Student: The starting design is an antibody Fv against a metal-binding protein from Bacillota.

Target: MTSAIIQLESLDCPSCLHKIETTVKALDGVSQEASRAIFNSRKLKVTFDEQLIQLKAIEEAIDDLGYQIEYVKV

Starting design: VH: QVQLQQSGAELMNPGASVKISCKSTGYPYKYSFIEWVKQRPGHGLEWMGEILPYGGGTNHNEKFKGKAIFTADASSNTAYMELSSLTSEDSAVYYCARPDPELHGALAYWGQGTLVTVSA VL: DVLMTQTPLSLPVSLGDQASISCRSSQTLLASNGNNYLEWYLQKPGQSPKLLIYKASERFSGVPDRVSGSGSGTDFTLKISRVEAEDLGVYYCFQTYTLPLTFGGGTKLEIK

Predicted complex (target, then binder):
Amino acid sequence: MTSAIIQLESLDCPSCLHKIETTVKALDGVSQEASRAIFNSRKLKVTFDEQLIQLKAIEEAIDDLGYQIEYVKV
Amino acid sequence: QVQLQQSGAELMNPGASVKISCKSTGYPYKYSFIEWVKQRPGHGLEWMGEILPYGGGTNHNEKFKGKAIFTADASSNTAYMELSSLTSEDSAVYYCARPDPELHGALAYWGQGTLVTVSA
Amino acid sequence: DVLMTQTPLSLPVSLGDQASISCRSSQTLLASNGNNYLEWYLQKPGQSPKLLIYKASERFSGVPDRVSGSGSGTDFTLKISRVEAEDLGVYYCFQTYTLPLTFGGGTKLEIK
Repeated sequence: MTSAIIQLESLDCPSCLHKIETTVKALDGVSQEASRAIFNSRKLKVTFDEQLIQLKAIEEAIDDLGYQIEYVKV
Repeated sequence: QVQLQQSGAELMNPGASVKISCKSTGYPYKYSFIEWVKQRPGHGLEWMGEILPYGGGTNHNEKFKGKAIFTADASSNTAYMELSSLTSEDSAVYYCARPDPELHGALAYWGQGTLVTVSA
Repeated sequence: DVLMTQTPLSLPVSLGDQASISCRSSQTLLASNGNNYLEWYLQKPGQSPKLLIYKASERFSGVPDRVSGSGSGTDFTLKISRVEAEDLGVYYCFQTYTLPLTFGGGTKLEIK
């Protein structure tokens, strides 16, 4: 299991938060219990199994939803 | 060119169930929701909920939880909505729609609509 | 739920008139980043809704300059400076700030 913090440039509405959480938690290999969006700091904490999913796929999901990533900390 | 193609009109008996499809072609975003919208004559547009085809995540308008079930087949780019225990209040046109993330998530793409008529 | 109130319900016009449609939300749609989560759609008879305006004021590709959106927070306006036949139909505002997503009741733009 690998943990990452994804800093978003914008995370600014309740429906946005809900869409991001729903999307990321639906990905195979992402831990639902150890992953969450933090609205006030515009961060997404993701814990995932690198044998099932790579960080790039999680980043692609965020990009497809229309959110820009500022940086990622592993 | 993005197209959303919905299944054809349905004439249904009360108490039956119906399943409506929405196939996306040319849509370039893998991780994106499909929105379902109801339009009864004289009632305008109503958001029913949404589904993410990859992974199957859903968000419902609580009003339609228990009436509508969303499913999808990501390999065929097709989403489905099943309506159960049909009544005359379910007689409507149902639309699917998809966002464009470059337009702030606005619904740039709409299906042609599926008319469901529930006989009295 | 966020209530979206449109006025008027019906707006009869002559071609070439200016038209103005109001949309008011029961809660702010303005996010801390300055974006309004408010869109406008036009539904012509027998057609699907079509996107006109996003972020309260941004025109979708192909929407003519005579169609404009304005407002912020809870009060929004759609204006058509010179109504043409292609502008006739029902206009809906739509909020995407919070779930459930909600439409306004619609404003029918029609020839008087």

How does it sit?

Tutor: All structures and outcomes here are computed predictions, untested by experiment. H: and L: mark the binder's heavy and light chains, numbered sequentially; target residues have no prefix.

The heavy chain covers a helical face. H:F33 lies against K19, T22 and L65, while H:E35 and H:E50 form salt bridges with K19. H:Y29, H:K30 and H:Y31 gather around D64. The light chain holds the stretch from S10 to H18, with backbone hydrogen bonds to S15.

Student: Estimate whether G to V at position H:57, with H to R at H:104, improves, impairs or maintains binding.

Tutor: It likely maintains predicted binding. Valine, like glycine, only grazes T22 and A26. Arginine brushes G66 and Y67, where histidine has no lasting contact. The starting design remains our baseline, the best so far, and only an improvement replaces it.

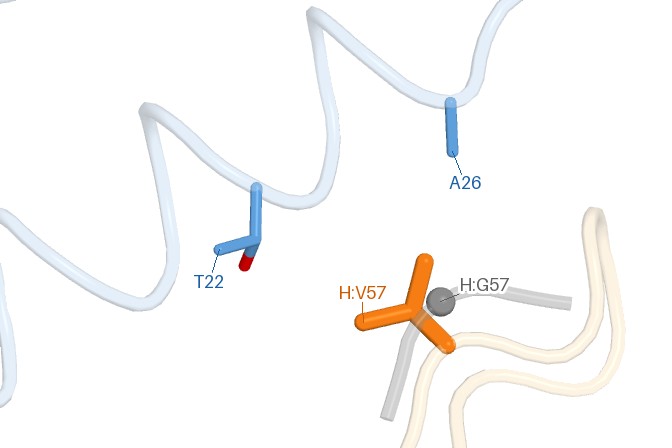
G to V at H:57 near T22 and A26, with the old residue gray, the new orange and the target blue. The close-ups each come from a single predicted structure, whose polar contacts are dashed; only those that persist from model to model count as bonds in the text.

Student: True or false: Y to H at position H:31, with L to F at L:101, costs some binding.

Tutor: True, binding is predicted to fall. The smaller histidine keeps A61 and D64 but gives up L27 and E60. Phenylalanine settles against S15, which L:L99 stops touching. This round cannot separate the two substitutions.

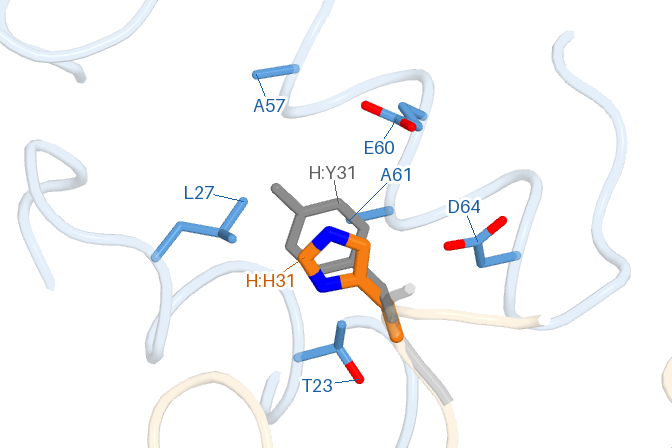
Y to H at H:31, with L27, E60, A61 and D64.

Student: Is G to W at position H:57, with Y to R at L:37, better than the baseline, worse or the same?

Tutor: Worse, by prediction. Tryptophan rests on T22, A26 and Q32, but arginine loses tyrosine's hydrogen bond to D12 and its contact with C16. A flexible, charged chain may be a poor replacement for a ring beside the cysteines.

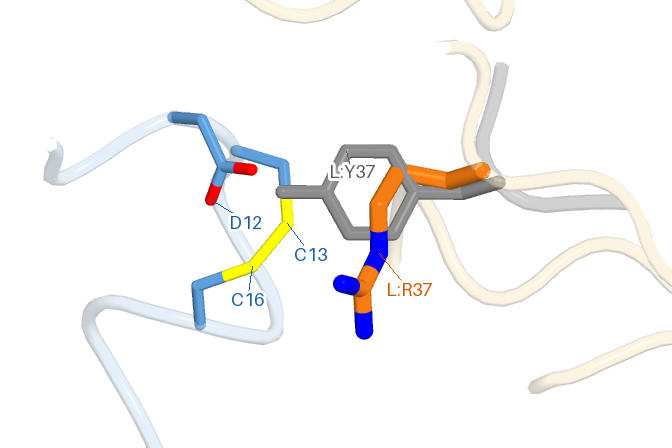
Y to R at L:37, with D12, C13 and C16.

Student: Would Y to F at position H:29, with G to N at H:55, make a stronger or weaker candidate?

Tutor: Much weaker, the predictions suggest. Phenylalanine still meets D64, and asparagine adds a hydrogen bond to the backbone of A26, so the contacts don't explain the drop.

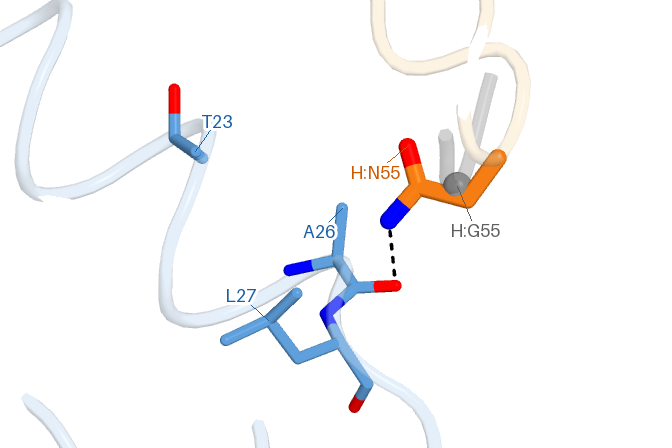
G to N at H:55, with T23, A26 and L27.

Student: Briefly, what is the expected effect of G to M at position H:55, with T to L at L:96?

Tutor: It is expected to diminish binding. Methionine reaches A26 and L27, and leucine preserves the backbone hydrogen bond to S15. H:Y29 leaves D64, but the cause is unclear.

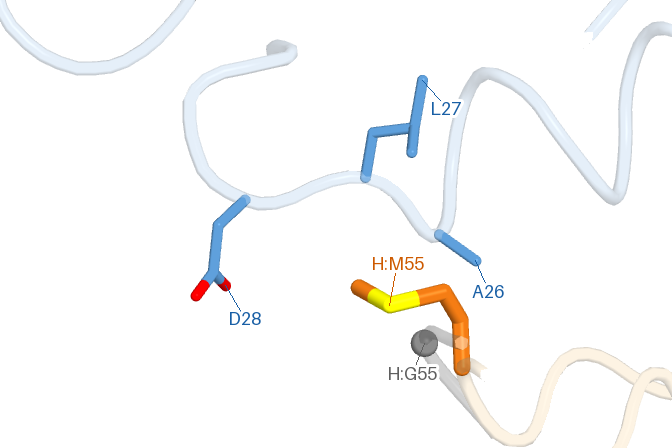
G to M at H:55, with A26, L27 and D28.

Student: Is F to N at position H:33, with L to S at L:99, worth pursuing?

Tutor: No, predicted binding is far worse. The small polar residues give up phenylalanine's packing against K19, T22 and L65 and leucine's against S15 and H18. The salt bridges to K19 also disappear. The center of the interface probably needs nonpolar bulk.

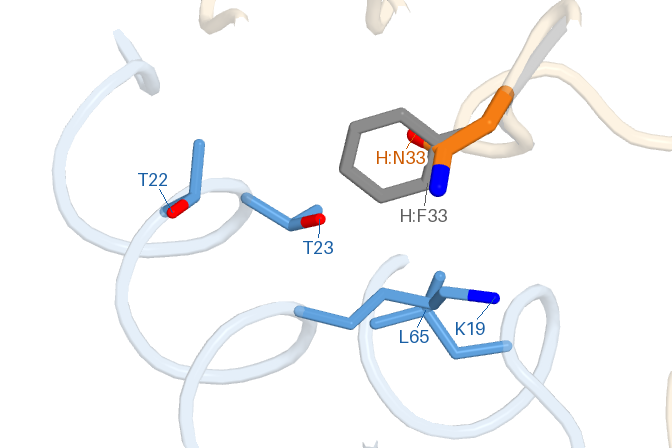
F to N at H:33, with K19, T22 and L65.

Student: Estimate the effect of A to R at position L:31, with Y to R at L:97.

Tutor: It likely impairs binding, with a large predicted drop. L:R31 only skims D12, where alanine fits closely. L:R97 keeps the backbone bonds to S15 and gains a hydrogen bond to D12's backbone, but loses the ring's packing against C13 and P14, which may matter more.

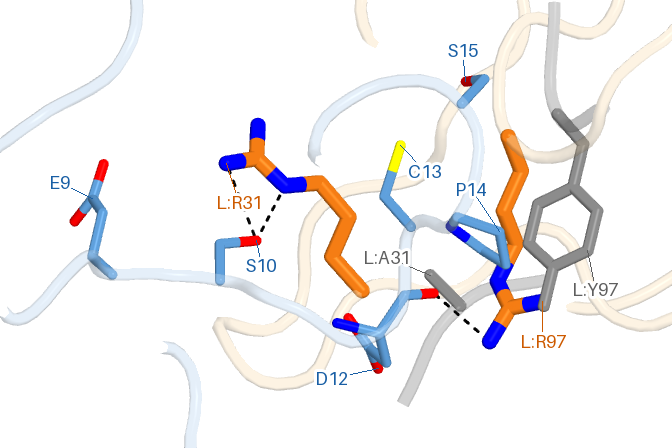
A to R at L:31 and Y to R at L:97, with D12, C13, P14 and S15.

Student: True or false: F to L at position H:33, with L to Y at L:99, costs some binding.

Tutor: False; predicted binding is retained, and the baseline stays. Leucine still covers K19 and L65, while tyrosine keeps S15 and H18 and adds K19. The salt bridges to K19 vanish again, suggesting that their loss is tolerable when enough packing surrounds the lysine.

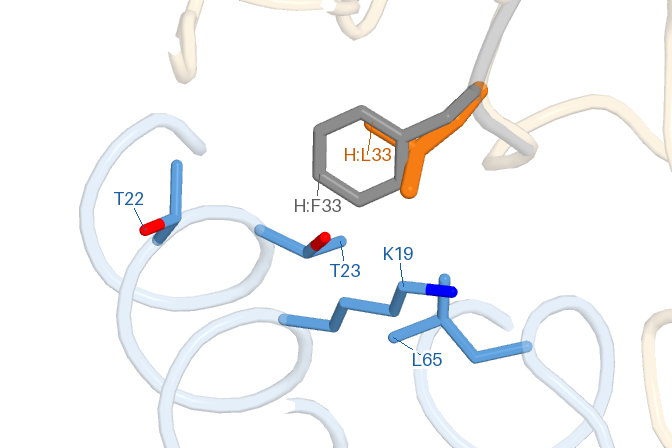
F to L at H:33, with K19, T22 and L65.

Student: Is Y to H at position H:31, with Y to F at L:97, better, worse or the same?

Tutor: About the same in the predictions, so neither is kept. Histidine again sheds L27 and E60. Phenylalanine holds C13 and P14 and adds D12, so the hydroxyl at L:97 looks dispensable. This also casts suspicion on L:F101 in the second round.

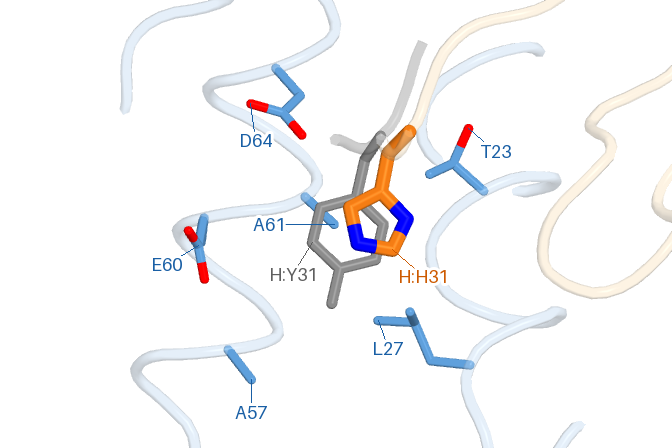
Y to H at H:31, with L27, E60, A61 and D64.

Student: Would G to W at position H:57, with Y to I at L:97, be stronger or weaker?

Tutor: Weaker, as modelled. Isoleucine retains C13 and the backbone bonds to S15 but misses P14, and prolines often pack well against aromatic rings. Tryptophan again reaches T22, A26 and Q32, and again H:N59 loses its hydrogen bond to T22. Either substitution could be responsible.

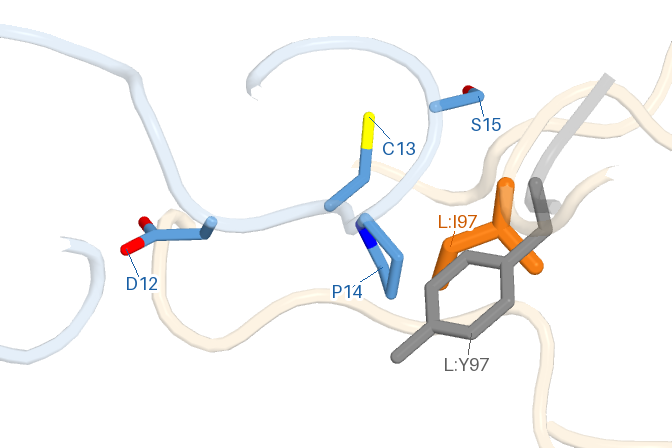
Y to I at L:97, with C13, P14 and S15.

Student: What should I expect from K to G at position H:30, with L to V at L:99?

Tutor: Binding is expected to diminish. Glycine keeps the backbone hydrogen bond to D64, though it may loosen the loop. The shorter valine touches S15 but no longer reaches H18.

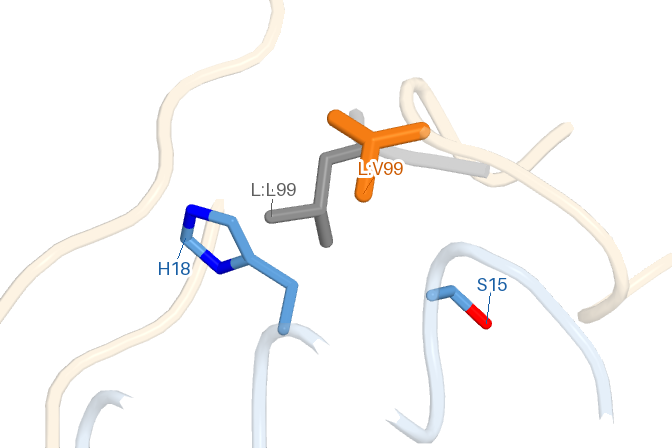
L to V at L:99, with S15 and H18.

Student: Is Y to K at position H:31, with T to V at L:98, worth pursuing?

Tutor: No, it is predicted to bind worse. Valine meets P14 as threonine does, but lysine keeps only A61 among tyrosine's partners. H:Y29, H:K30 and H:P101 also let go of D64. Despite the nearby acids, a ring seems more useful at H:31 than a positive charge.

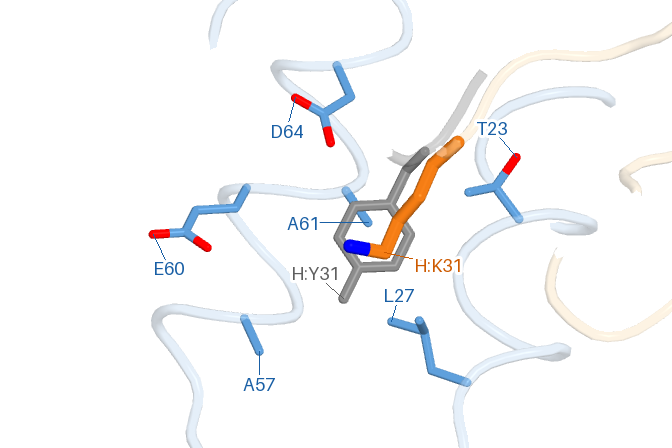
Y to K at H:31, with L27, E60, A61 and D64.

Student: Estimate the effect of P to K at position H:101, with H to R at H:104.

Tutor: It likely improves binding, according to the predictions, and becomes the baseline. Where proline simply rests on D64, lysine also touches G66, forms a salt bridge with D63 and hydrogen-bonds to that residue's backbone. Arginine, replacing an unengaged histidine, pairs with D12 and bonds to G66's backbone. Long, positive side chains seem to suit this acidic patch, although H:R104 brings no gain alongside H:V57 in the first round.

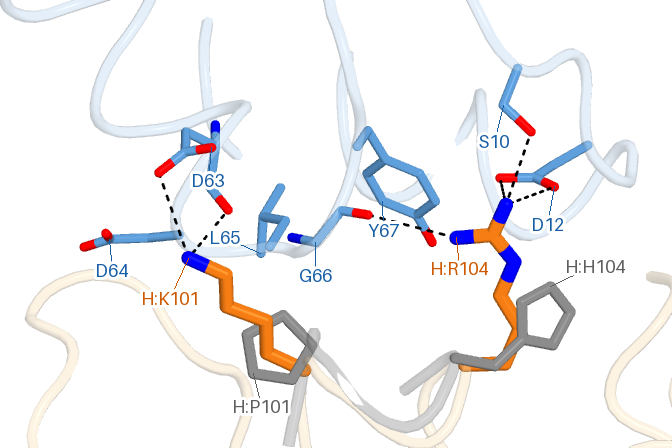
P to K at H:101 and H to R at H:104, with D12, D63, D64 and G66.

Student: True or false: Y to H at position H:31, with G to A at H:55, costs this baseline some binding.

Tutor: False; it gains predicted binding, and both substitutions carry forward. Histidine keeps A61 and D64 while releasing L27 and E60, as before. Alanine's methyl group nestles against A26, which glycine hardly reaches. That may explain the gain, but alanine is never tried alone.

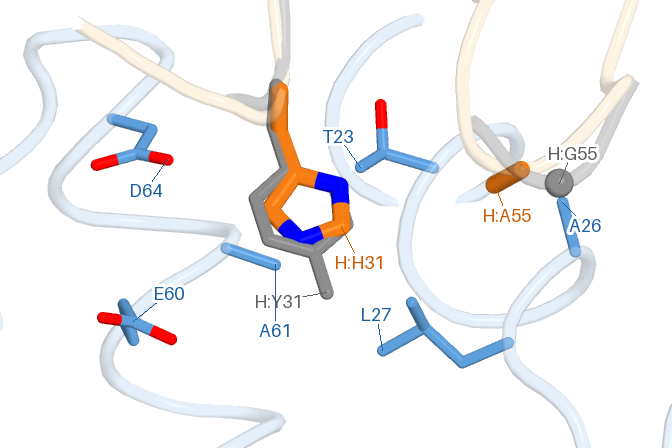
Y to H at H:31 and G to A at H:55, with A26, A61 and D64.

Student: Is T to S at position H:58, with L to G at L:101, better, worse or the same?

Tutor: Computed binding is about the same, so the baseline stands. Serine grazes T22 as threonine does, and glycine gives up only leucine's faint contact with S15 and K19. Both side chains appear to contribute little.

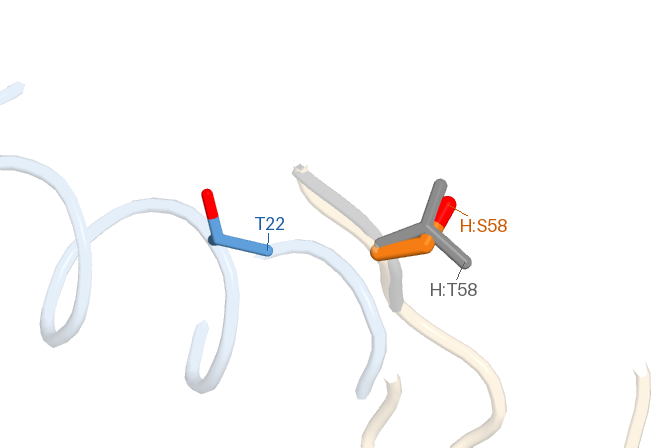
T to S at H:58, with T22.

Student: Would E to Q at position H:50, with Y to L at L:37, be stronger or weaker?

Tutor: Far weaker, by prediction. Neutral glutamine loses glutamate's salt bridge and packing with K19, and H:E35 loses its bridge too. Leucine keeps C13 but not C16. Unlike the round with L:Y99, this one adds no packing around K19 that might compensate.

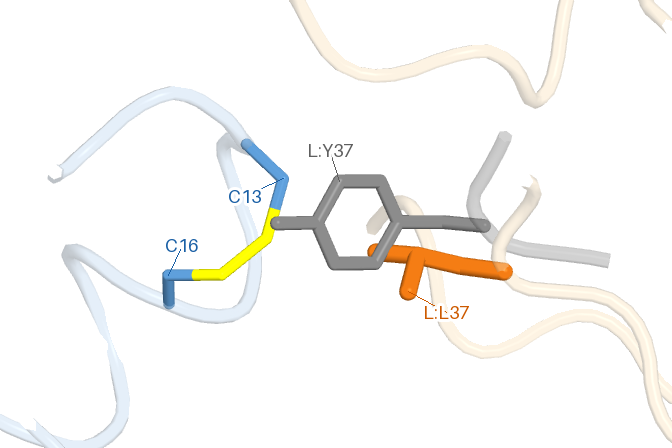
Y to L at L:37, with C13 and C16.

Student: What is the expected effect of L to F at position H:52, with G to D at H:57?

Tutor: It is expected to diminish binding sharply. Phenylalanine extends leucine's contact with T23 to T22 and A26, and aspartate moves against T22, while H:N59 loses its hold there. Crowding or a partly buried, unpaired charge could be the cost.

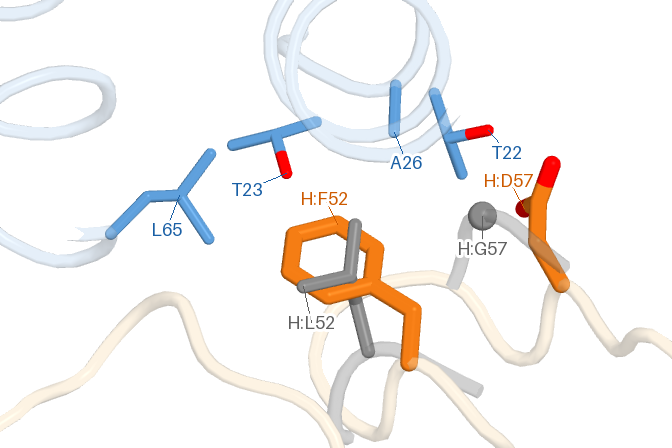
L to F at H:52 and G to D at H:57, with T22, T23 and A26.

Student: Which design is best overall?

Tutor: The one combining Y to H at H:31, G to A at H:55, P to K at H:101 and H to R at H:104. Its predicted binding is far better than the starting design's, and its interface is modelled with confidence.

Final design: VH: QVQLQQSGAELMNPGASVKISCKSTGYPYKHSFIEWVKQRPGHGLEWMGEILPYAGGTNHNEKFKGKAIFTADASSNTAYMELSSLTSEDSAVYYCARPDKELRGALAYWGQGTLVTVSA VL: DVLMTQTPLSLPVSLGDQASISCRSSQTLLASNGNNYLEWYLQKPGQSPKLLIYKASERFSGVPDRVSGSGSGTDFTLKISRVEAEDLGVYYCFQTYTLPLTFGGGTKLEIK

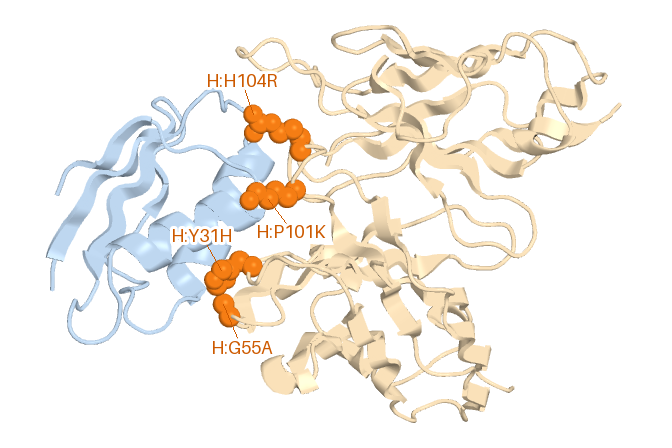
The final complex, with the target pale blue, the binder pale orange and the changed side chains as orange spheres.

Student: What does this target want from a binder?

Tutor: The substitutions come in pairs, so preferences at single positions are inferences. The predictions favor long, positive side chains at H:101 and H:104. In the final design, lysine pairs with D63, and arginine bonds to G66's backbone, though its bridge to D12 does not persist. They also favor a small alanine at H:55 against A26, and a ring at H:31 beside A61 and D64.

Around K19, they favor nonpolar bulk at H:33 and the glutamates at H:35 and H:50, whose bridges seem expendable only with added packing. In the light chain, they favor tyrosine at L:37 over the cysteines, an aromatic ring at L:97 against P14, backbone bonds to S15, and enough length at L:99 to reach H18.

Designs fare worse in the predictions with small polar residues at H:33 and L:99, arginine at L:31, L:37 or L:97, or lysine at H:31. The same holds for phenylalanine at H:52, asparagine or methionine at H:55, and tryptophan or aspartate at H:57, even though each of these touches more of the target.